User: The target is CheW from Hyphomicrobiales, a coupling protein in bacterial chemotaxis.

Its sequence: MSTELALKSDSASQTTQFVSVHIDKQLFGLPIDSVHEVFVPDSITPVPLAPPEAEGVLNLRGRIVTVVNMRRLLNLPRNEKAGGMAVGVEFKGETYGLLIDEVGEVLTLENANRLPNPSNLDPRWAQISNGVYRLPGVLMVILDVERALSRLTVVA

The starting minibinder, 66 residues long: MSERARWYRIYIRMAELYLRRGRAEGIRAFRREVRAVVGEGNQELIDRQVAEFKRMVDRFEREMRQ

Computed backbone of the complex, before any changes:
Amino acid sequence: MSTELALKSDSASQTTQFVSVHIDKQLFGLPIDSVHEVFVPDSITPVPLAPPEAEGVLNLRGRIVTVVNMRRLLNLPRNEKAGGMAVGVEFKGETYGLLIDEVGEVLTLENANRLPNPSNLDPRWAQISNGVYRLPGVLMVILDVERALSRLTVVA
Amino acid sequence: MSERARWYRIYIRMAELYLRRGRAEGIRAFRREVRAVVGEGNQELIDRQVAEFKRMVDRFEREMRQ
Repeated sequence: MSTELALKSDSASQTTQFVSVHIDKQLFGLPIDSVHEVFVPDSITPVPLAPPEAEGVLNLRGRIVTVVNMRRLLNLPRNEKAGGMAVGVEFKGETYGLLIDEVGEVLTLENANRLPNPSNLDPRWAQISNGVYRLPGVLMVILDVERALSRLTVVA
Repeated sequence: MSERARWYRIYIRMAELYLRRGRAEGIRAFRREVRAVVGEGNQELIDRQVAEFKRMVDRFEREMRQ
């Protein structure tokens, strides 16, 4: 006699870890399984004919890594402050650096508290998100790396 | 895929070939790829693209020396 379906109903108690980041004034969370590393991009080499979303490339330990300007991808104002950070992710077997404003803490959040995108969520966030968390005093938008990077014109 | 995306991927692939095989081989491969895309009779455009690629490679070499 199989009772396995009844046991699966308790999966709502599971947690997911997120790396929190800021892009402009909005807090985003990236699932930690999507993040390979966090680094300060030292130099970025412009590439001819690159789409406006790609800041350029850099040599990260012998690999050419495309740096995606997340503010440009999201149609946000330019960041005039120096010292942005990059979050290394993998998409379709390639490594990308997501240029963001700052990296926050790793958060462990309950899956049961994950909410669907609210109907009034900024469409720019909604296009790259598959949910939100309501944290004390702030909304964290879950950044779906695949959805975000699928919007790049440099990805086939 | 847009034409800009196609060109960007050419630059990225040839930059990786440069890292593996060196400057001369990377530039030679890039020229061949550009010629295949734009046609053999468009030498000025080919030369302009090769010059842009050389500048990118020069930047990489400068950064690696630091």

What site does the binder cover?

Expert: A largely hydrophobic patch, formed mainly by the target's loop from Ser43 to Pro51 and strand residues including Val57, Asn59 and Ile64. The binder meets it with helices 1 and 3. Every structure and binding verdict here comes from computation rather than experiment.

User: What's your verdict on the binder change p.Met56Ala: a help, a hindrance, or neither?

Expert: A predicted hindrance, so the starting design remains the baseline. Met56, on binder helix 3, rests against target Val47. With alanine the binder has no reliable modelled placement, possibly because a methyl group is too short to cover that hydrophobic spot.

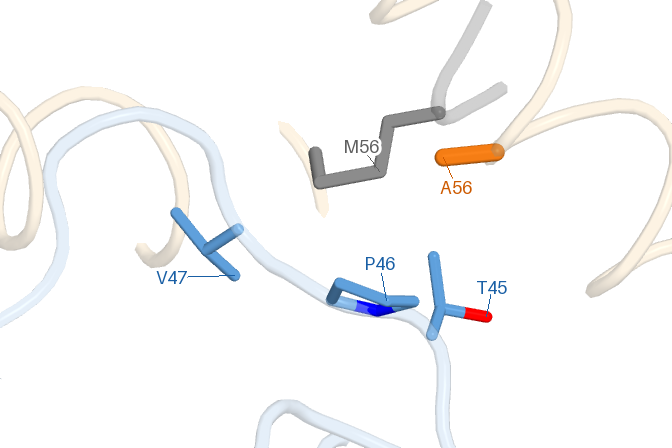
The p.Met56Ala change near target Thr45, Pro46 and Val47, with the old side chain gray, the new one orange and target residues blue. Dashes in these pictures mark polar contacts in a single prediction; the text counts only contacts that most of the models share.

User: What's the effect of p.Glu16Ile on binding?

Expert: Negative, as predicted, and the change is dropped. Glu16 on binder helix 1 lies against target Ile64. Isoleucine might seem a natural partner, yet no convincing complex emerges, suggesting that this position needs something other than hydrophobicity.

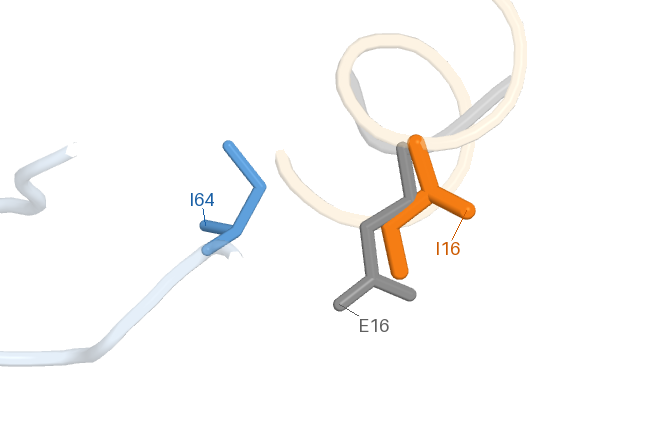
The p.Glu16Ile change beside target Ile64.

User: Does the p.Arg4His variant enhance binding?

Expert: No, predicted binding is essentially unaltered, so arginine stays. On binder helix 1, both residues touch target Leu49 and hydrogen-bond to the backbone of Leu49 and Ala50, which may explain the tie. Histidine adds packing against target Ala50 and Pro51, while binder Met56 loses target Val47.

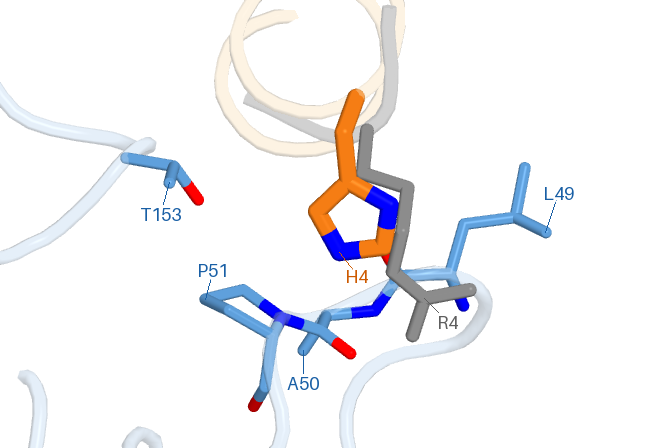
The p.Arg4His change with target Leu49, Ala50, Pro51 and Thr153.

User: Is p.Glu52Gly a help, a hindrance, or neither?

Expert: Neither, really, in the prediction, and the baseline holds. Glycine removes the contact between Glu52, on binder helix 3, and target Pro48, while binder Leu19 gains one with target Gly62. The glutamate's contact appears dispensable.

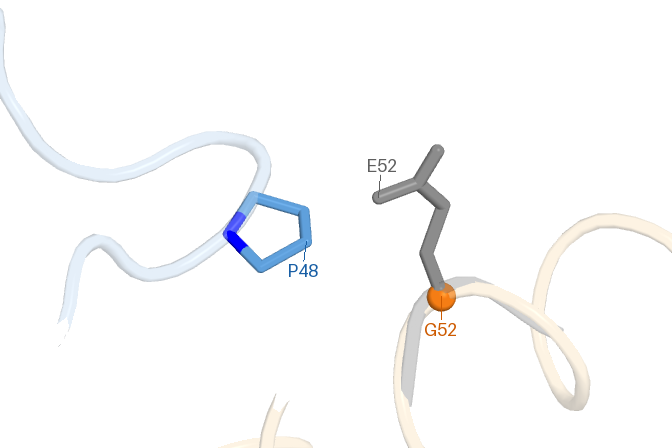
The p.Glu52Gly change beside target Pro48.

User: And the effect of p.Glu52Ala?

Expert: Neutral, as modelled, so it isn't kept. Alanine only grazes target Pro48, where glutamate rests against it, and binder Ala15 loses target Ile64. Together with glycine, this suggests that the side chain at position 52 contributes little.

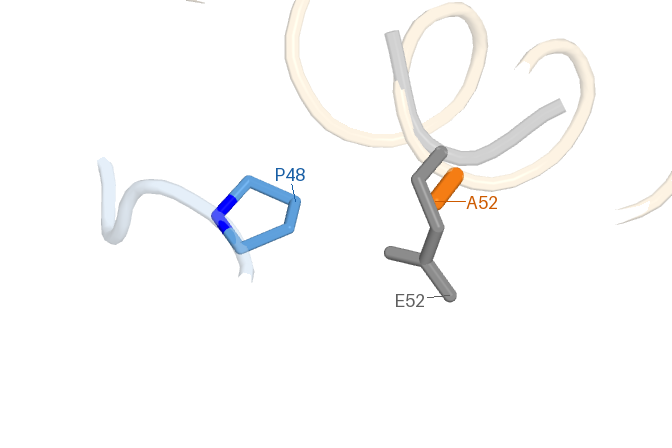
The p.Glu52Ala change beside target Pro48.

User: Does p.Glu63Asp enhance binding?

Expert: No, computed binding is about the same, and Glu63 remains on binder helix 3. The shorter aspartate still meets target Ser43 but loses the hydrogen bond to Thr45, so that bond seems inessential. Elsewhere, binder Met56 gains target Pro48, and binder Phe60 loses target Val57.

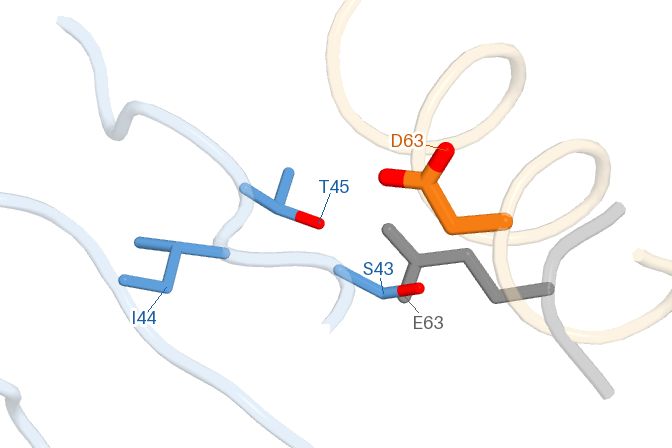
The p.Glu63Asp change with target Ser43, Ile44 and Thr45.

User: What's your verdict on p.Met56Ile?

Expert: Neither help nor hindrance is predicted, so methionine stays. Isoleucine preserves the contact with target Val47 and adds Pro48, while binder Leu19 reaches target Gly62. Given the alanine result, a medium-sized hydrophobic side chain seems to be what counts here.

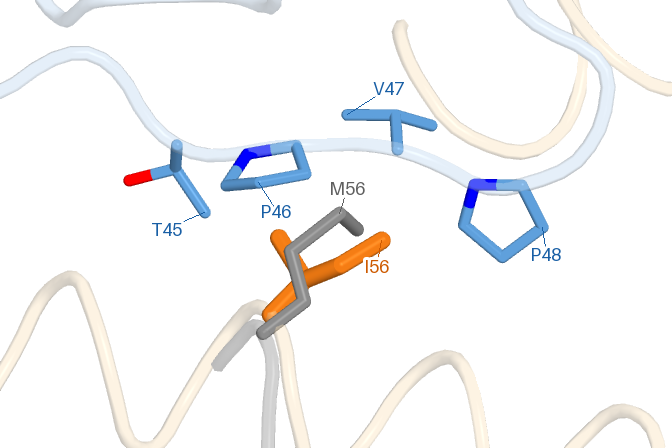
The p.Met56Ile change along target Thr45 to Pro48.

User: What's the effect of p.Ala15Leu and p.Glu16Gln together?

Expert: Positive for predicted binding, and both enter the baseline. These binder helix 1 positions touch target Ile64 before and after, but glutamine adds a hydrogen bond to its backbone. Its amide can donate hydrogen bonds, which charged glutamate cannot, and leucine offers more hydrophobic surface than alanine. Either change could be responsible. Binder Glu63 also switches its hydrogen bond from target Thr45 to Ser43.

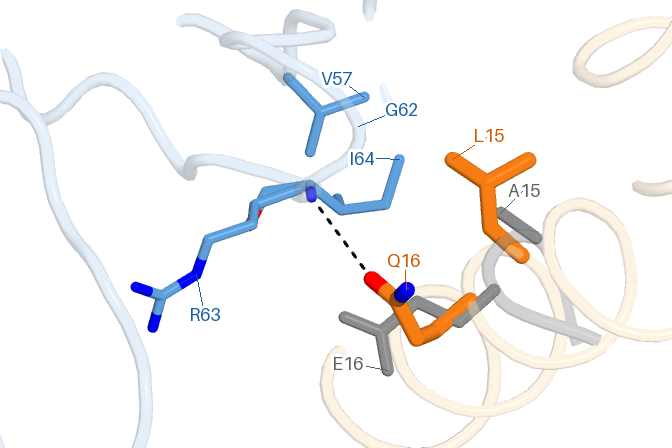
The p.Ala15Leu and p.Glu16Gln changes with target Val57, Gly62, Arg63 and Ile64.

User: Does the p.Ile27Val variant enhance binding?

Expert: No, binding is expected to stay much the same, and the baseline stands. Position 27 is on binder helix 2, and neither residue makes a lasting contact with the target there.

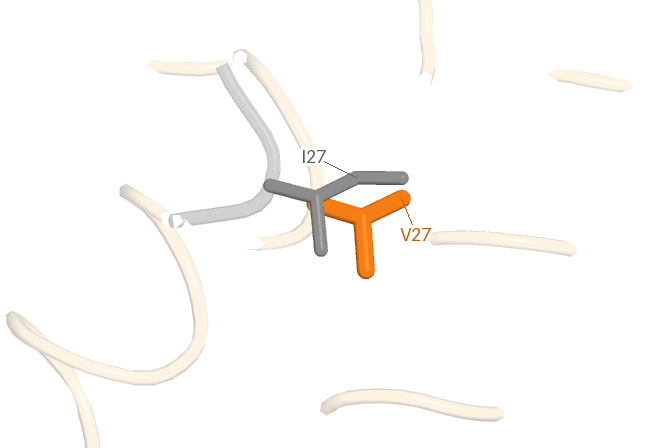
The p.Ile27Val change, with no target residue near enough to draw.

User: Is p.Ile12Val a help, a hindrance, or neither?

Expert: A predicted help, and it joins the baseline. Ile12 on binder helix 1 presses against target Val47 and Ile64, whereas valine only brushes those two and Val57. Binder Leu19 gains target Gly62, and binder Glu63 loses a hydrogen bond to target Ser43. A smaller side chain may let the helix settle better, but the contacts don't clearly explain the gain.

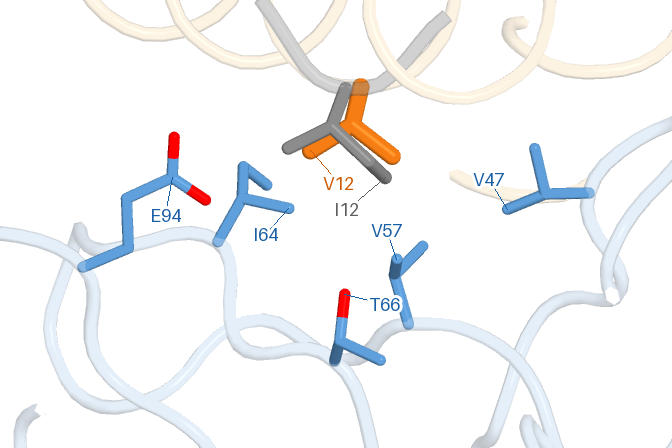
The p.Ile12Val change with target Val47, Val57, Ile64, Thr66 and Glu94.

User: What does p.Met1Trp do to binding?

Expert: Little, by prediction, so it is left out. Met1, in the binder's opening loop, has no persistent target contact in this baseline, and tryptophan merely skims target Thr153, probably too lightly to matter.

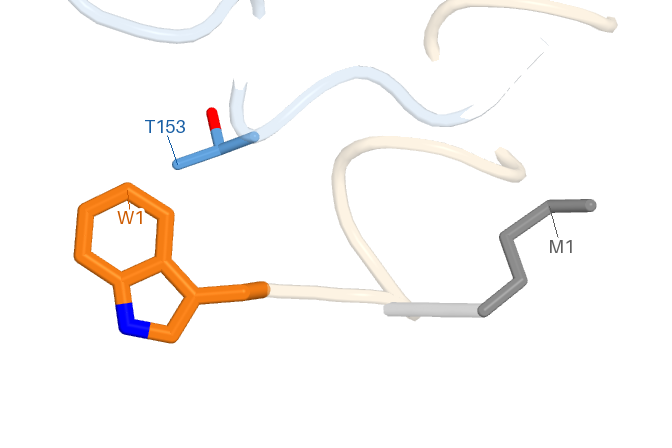
The p.Met1Trp change near target Thr153, with the old binder laid onto the new pose.

User: Does p.Leu15Trp with p.Met64His enhance binding?

Expert: No, it greatly reduces predicted binding, and neither is kept. Binder Leu15 sits against target Ile64, and Met64 on binder helix 3 grazes target Asn59. The variant cannot be placed with confidence. Tryptophan may crowd the interface, but histidine's share is unknown.

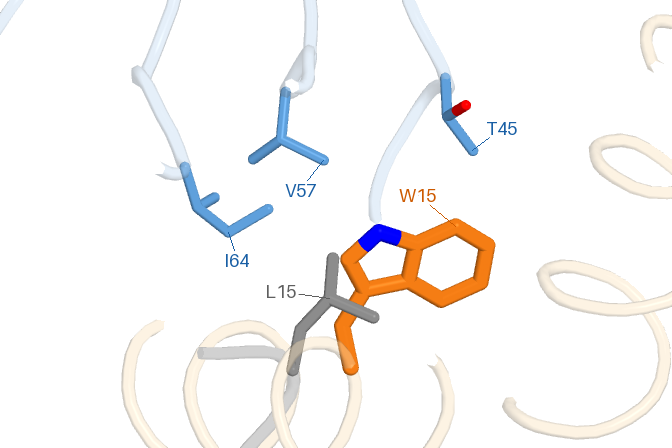
The p.Leu15Trp change with target Thr45, Val57 and Ile64.

User: What's your verdict on p.Val12Met with p.Phe60His?

Expert: A large predicted hindrance, so the baseline holds. Phe60 on binder helix 3 spans target Thr45, Leu58, Asn59 and Ile64, while binder Val12 touches the patch lightly. The variant has no dependable bound arrangement. Smaller, more polar histidine may cover that surface poorly, methionine may be too long, or both.

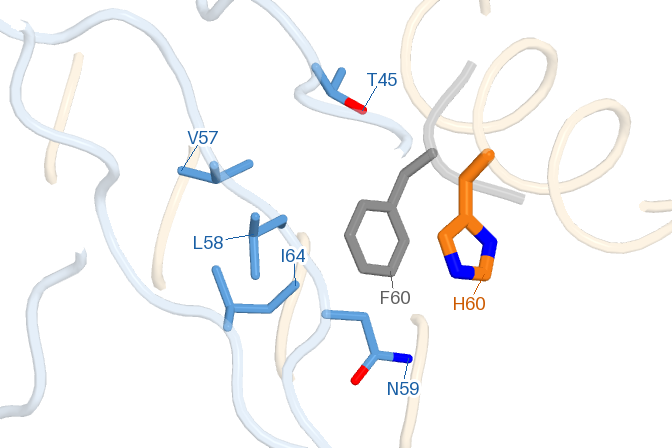
The p.Phe60His change with target Thr45, Val57, Leu58, Asn59 and Ile64.

User: What's the effect of p.Tyr8Thr with p.Phe60Thr?

Expert: Negative, as computed, and both are discarded. Tyr8 on binder helix 1 covers target Val47, Ala50, Pro51 and Val154 and hydrogen-bonds to Thr66. Threonine there makes only glancing contacts, and binder Thr60 scarcely reaches target Asn59. Lost aromatic surface is the likely cost, though the two changes can't be separated.

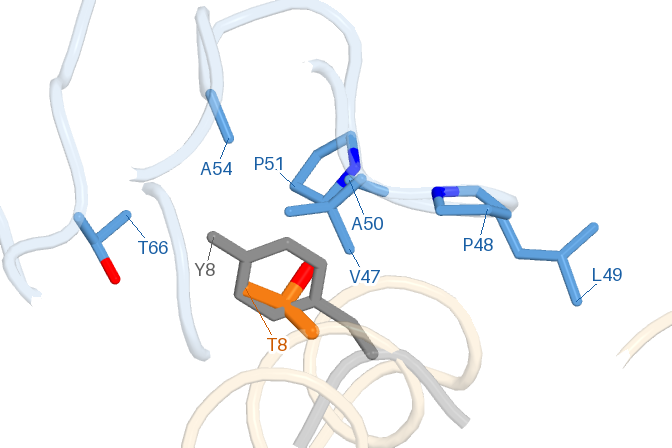
The p.Tyr8Thr change with target Val47 to Pro51, Ala54 and Thr66.

User: Does p.Arg4Leu with p.Gln16Phe enhance binding?

Expert: No, predicted binding falls sharply, and the baseline stays. Binder Arg4 hydrogen-bonds to the target backbone at Leu49 and Ala50, and binder Gln16 does so at Gly62 and Ile64. Neither new side chain can make those bonds, which may be why no reliable complex appears.

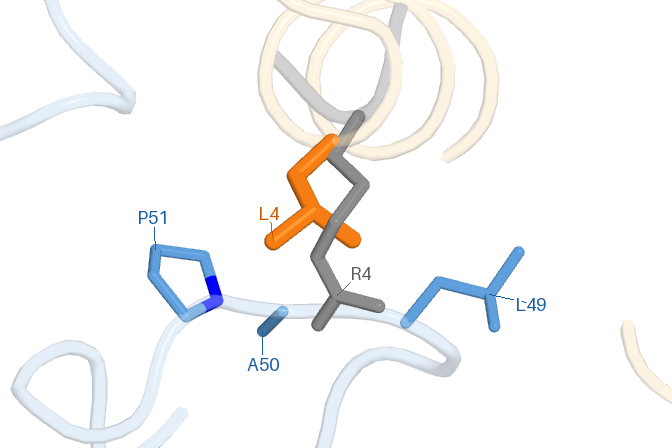
The p.Arg4Leu change with target Leu49, Ala50 and Pro51.

User: Is p.Met56Tyr a help, a hindrance, or neither?

Expert: A large hindrance in the prediction, so methionine stays. Binder Met56 touches target Val47 and Pro48. Tyrosine keeps both and adds packing and backbone hydrogen bonds at target Thr45 and Pro46, while binder Arg59 loses target Pro46. These richer contacts don't explain the drop; perhaps the rigid ring is too bulky.

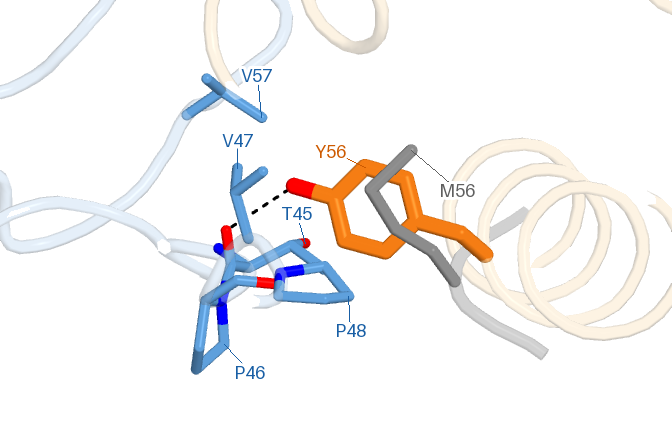
The p.Met56Tyr change with target Thr45 to Pro48 and Val57.

User: And the effect of p.Met1Val?

Expert: Neutral, as modelled, and it isn't adopted. Valine just brushes target Ala156, where methionine has no steady partner. As with tryptophan, the binder's first residue seems to matter little.

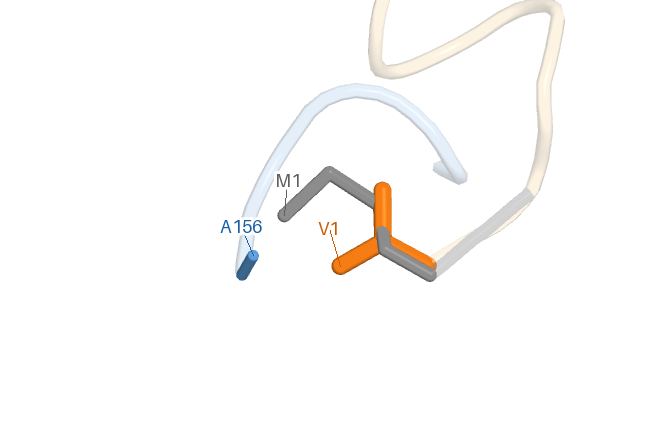
The p.Met1Val change near target Ala156.

User: Does p.Tyr11Leu with p.Gln16Phe enhance binding?

Expert: No, expected binding is far weaker, and both are dropped. Tyr11 on binder helix 1 lies over target Val47 and Pro48, and binder Gln16 bonds to the target backbone. The variant finds no trustworthy placement. Both variants carrying Phe16 fare badly, which casts suspicion on it, but neither isolates it.

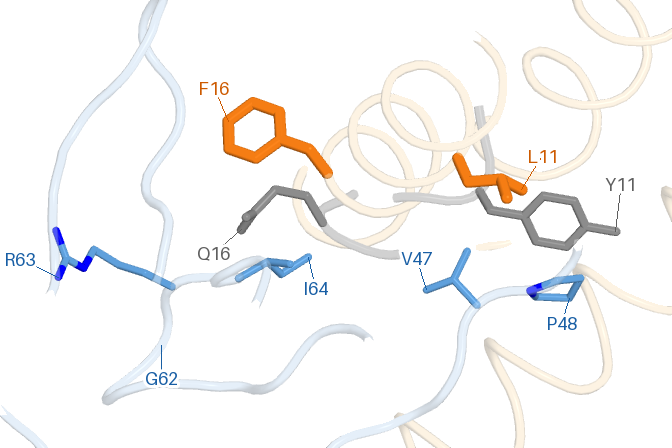
The p.Tyr11Leu and p.Gln16Phe changes with target Val47, Pro48, Gly62, Arg63 and Ile64.

User: What's your verdict on p.Trp7Ile?

Expert: A large predicted help, and it enters the baseline. Both residues, on binder helix 1, touch target Leu49. Binder Tyr8 now reaches Leu49 too but loses its hydrogen bond to target Thr66, and binder Arg4 loses its bond to the backbone of target Ala50. The compact isoleucine may allow a snugger fit around the target's leucine, though the contacts only partly account for so large a gain.

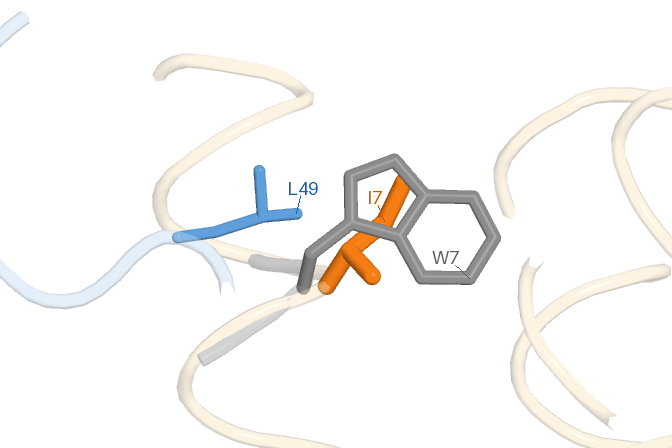
The p.Trp7Ile change beside target Leu49.

User: Which design comes out best overall?

Expert: The one carrying p.Trp7Ile, p.Ile12Val, p.Ala15Leu and p.Glu16Gln. It is predicted to bind far better than the start, with a confidently modelled interface.

Its sequence: MSERARIYRIYVRMLQLYLRRGRAEGIRAFRREVRAVVGEGNQELIDRQVAEFKRMVDRFEREMRQ

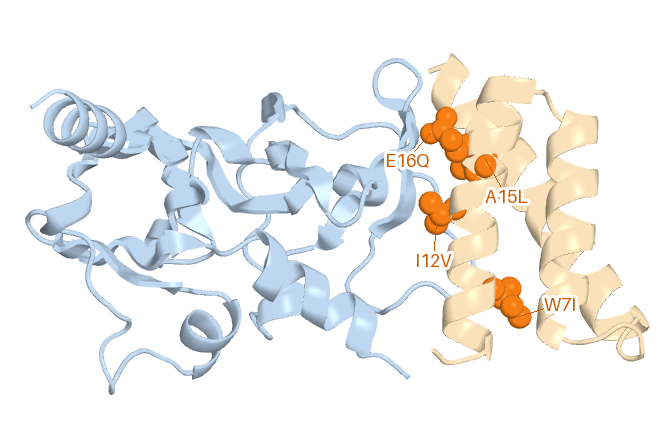
The whole final complex, with the target pale blue, the binder pale orange and the side chains that differ from the start as orange spheres.

User: So what does this target want from a binder?

Expert: The predictions favor hydrophobic side chains of carefully matched size on helices 1 and 3. Along the target's Val47 to Pro51 loop, that means isoleucine rather than tryptophan at binder position 7 and methionine or isoleucine at 56. Near target Ile64, they favor a small valine at 12, and leucine at 15 paired with glutamine at 16, whose amide bonds to the target backbone. They also favor keeping binder Tyr8 and Tyr11 on the loop and Phe60 on the strands, although that evidence comes from paired changes.

Binder positions 1, 27, 52 and 63 tolerate the substitutions tried, and position 4 accepts histidine, which preserves its backbone bonds. The predictions disfavor alanine or tyrosine at 56 and isoleucine at 16. With less certainty about the individual culprits, they also argue against methionine at 12, tryptophan at 15, phenylalanine at 16 and smaller polar residues at 8 and 60.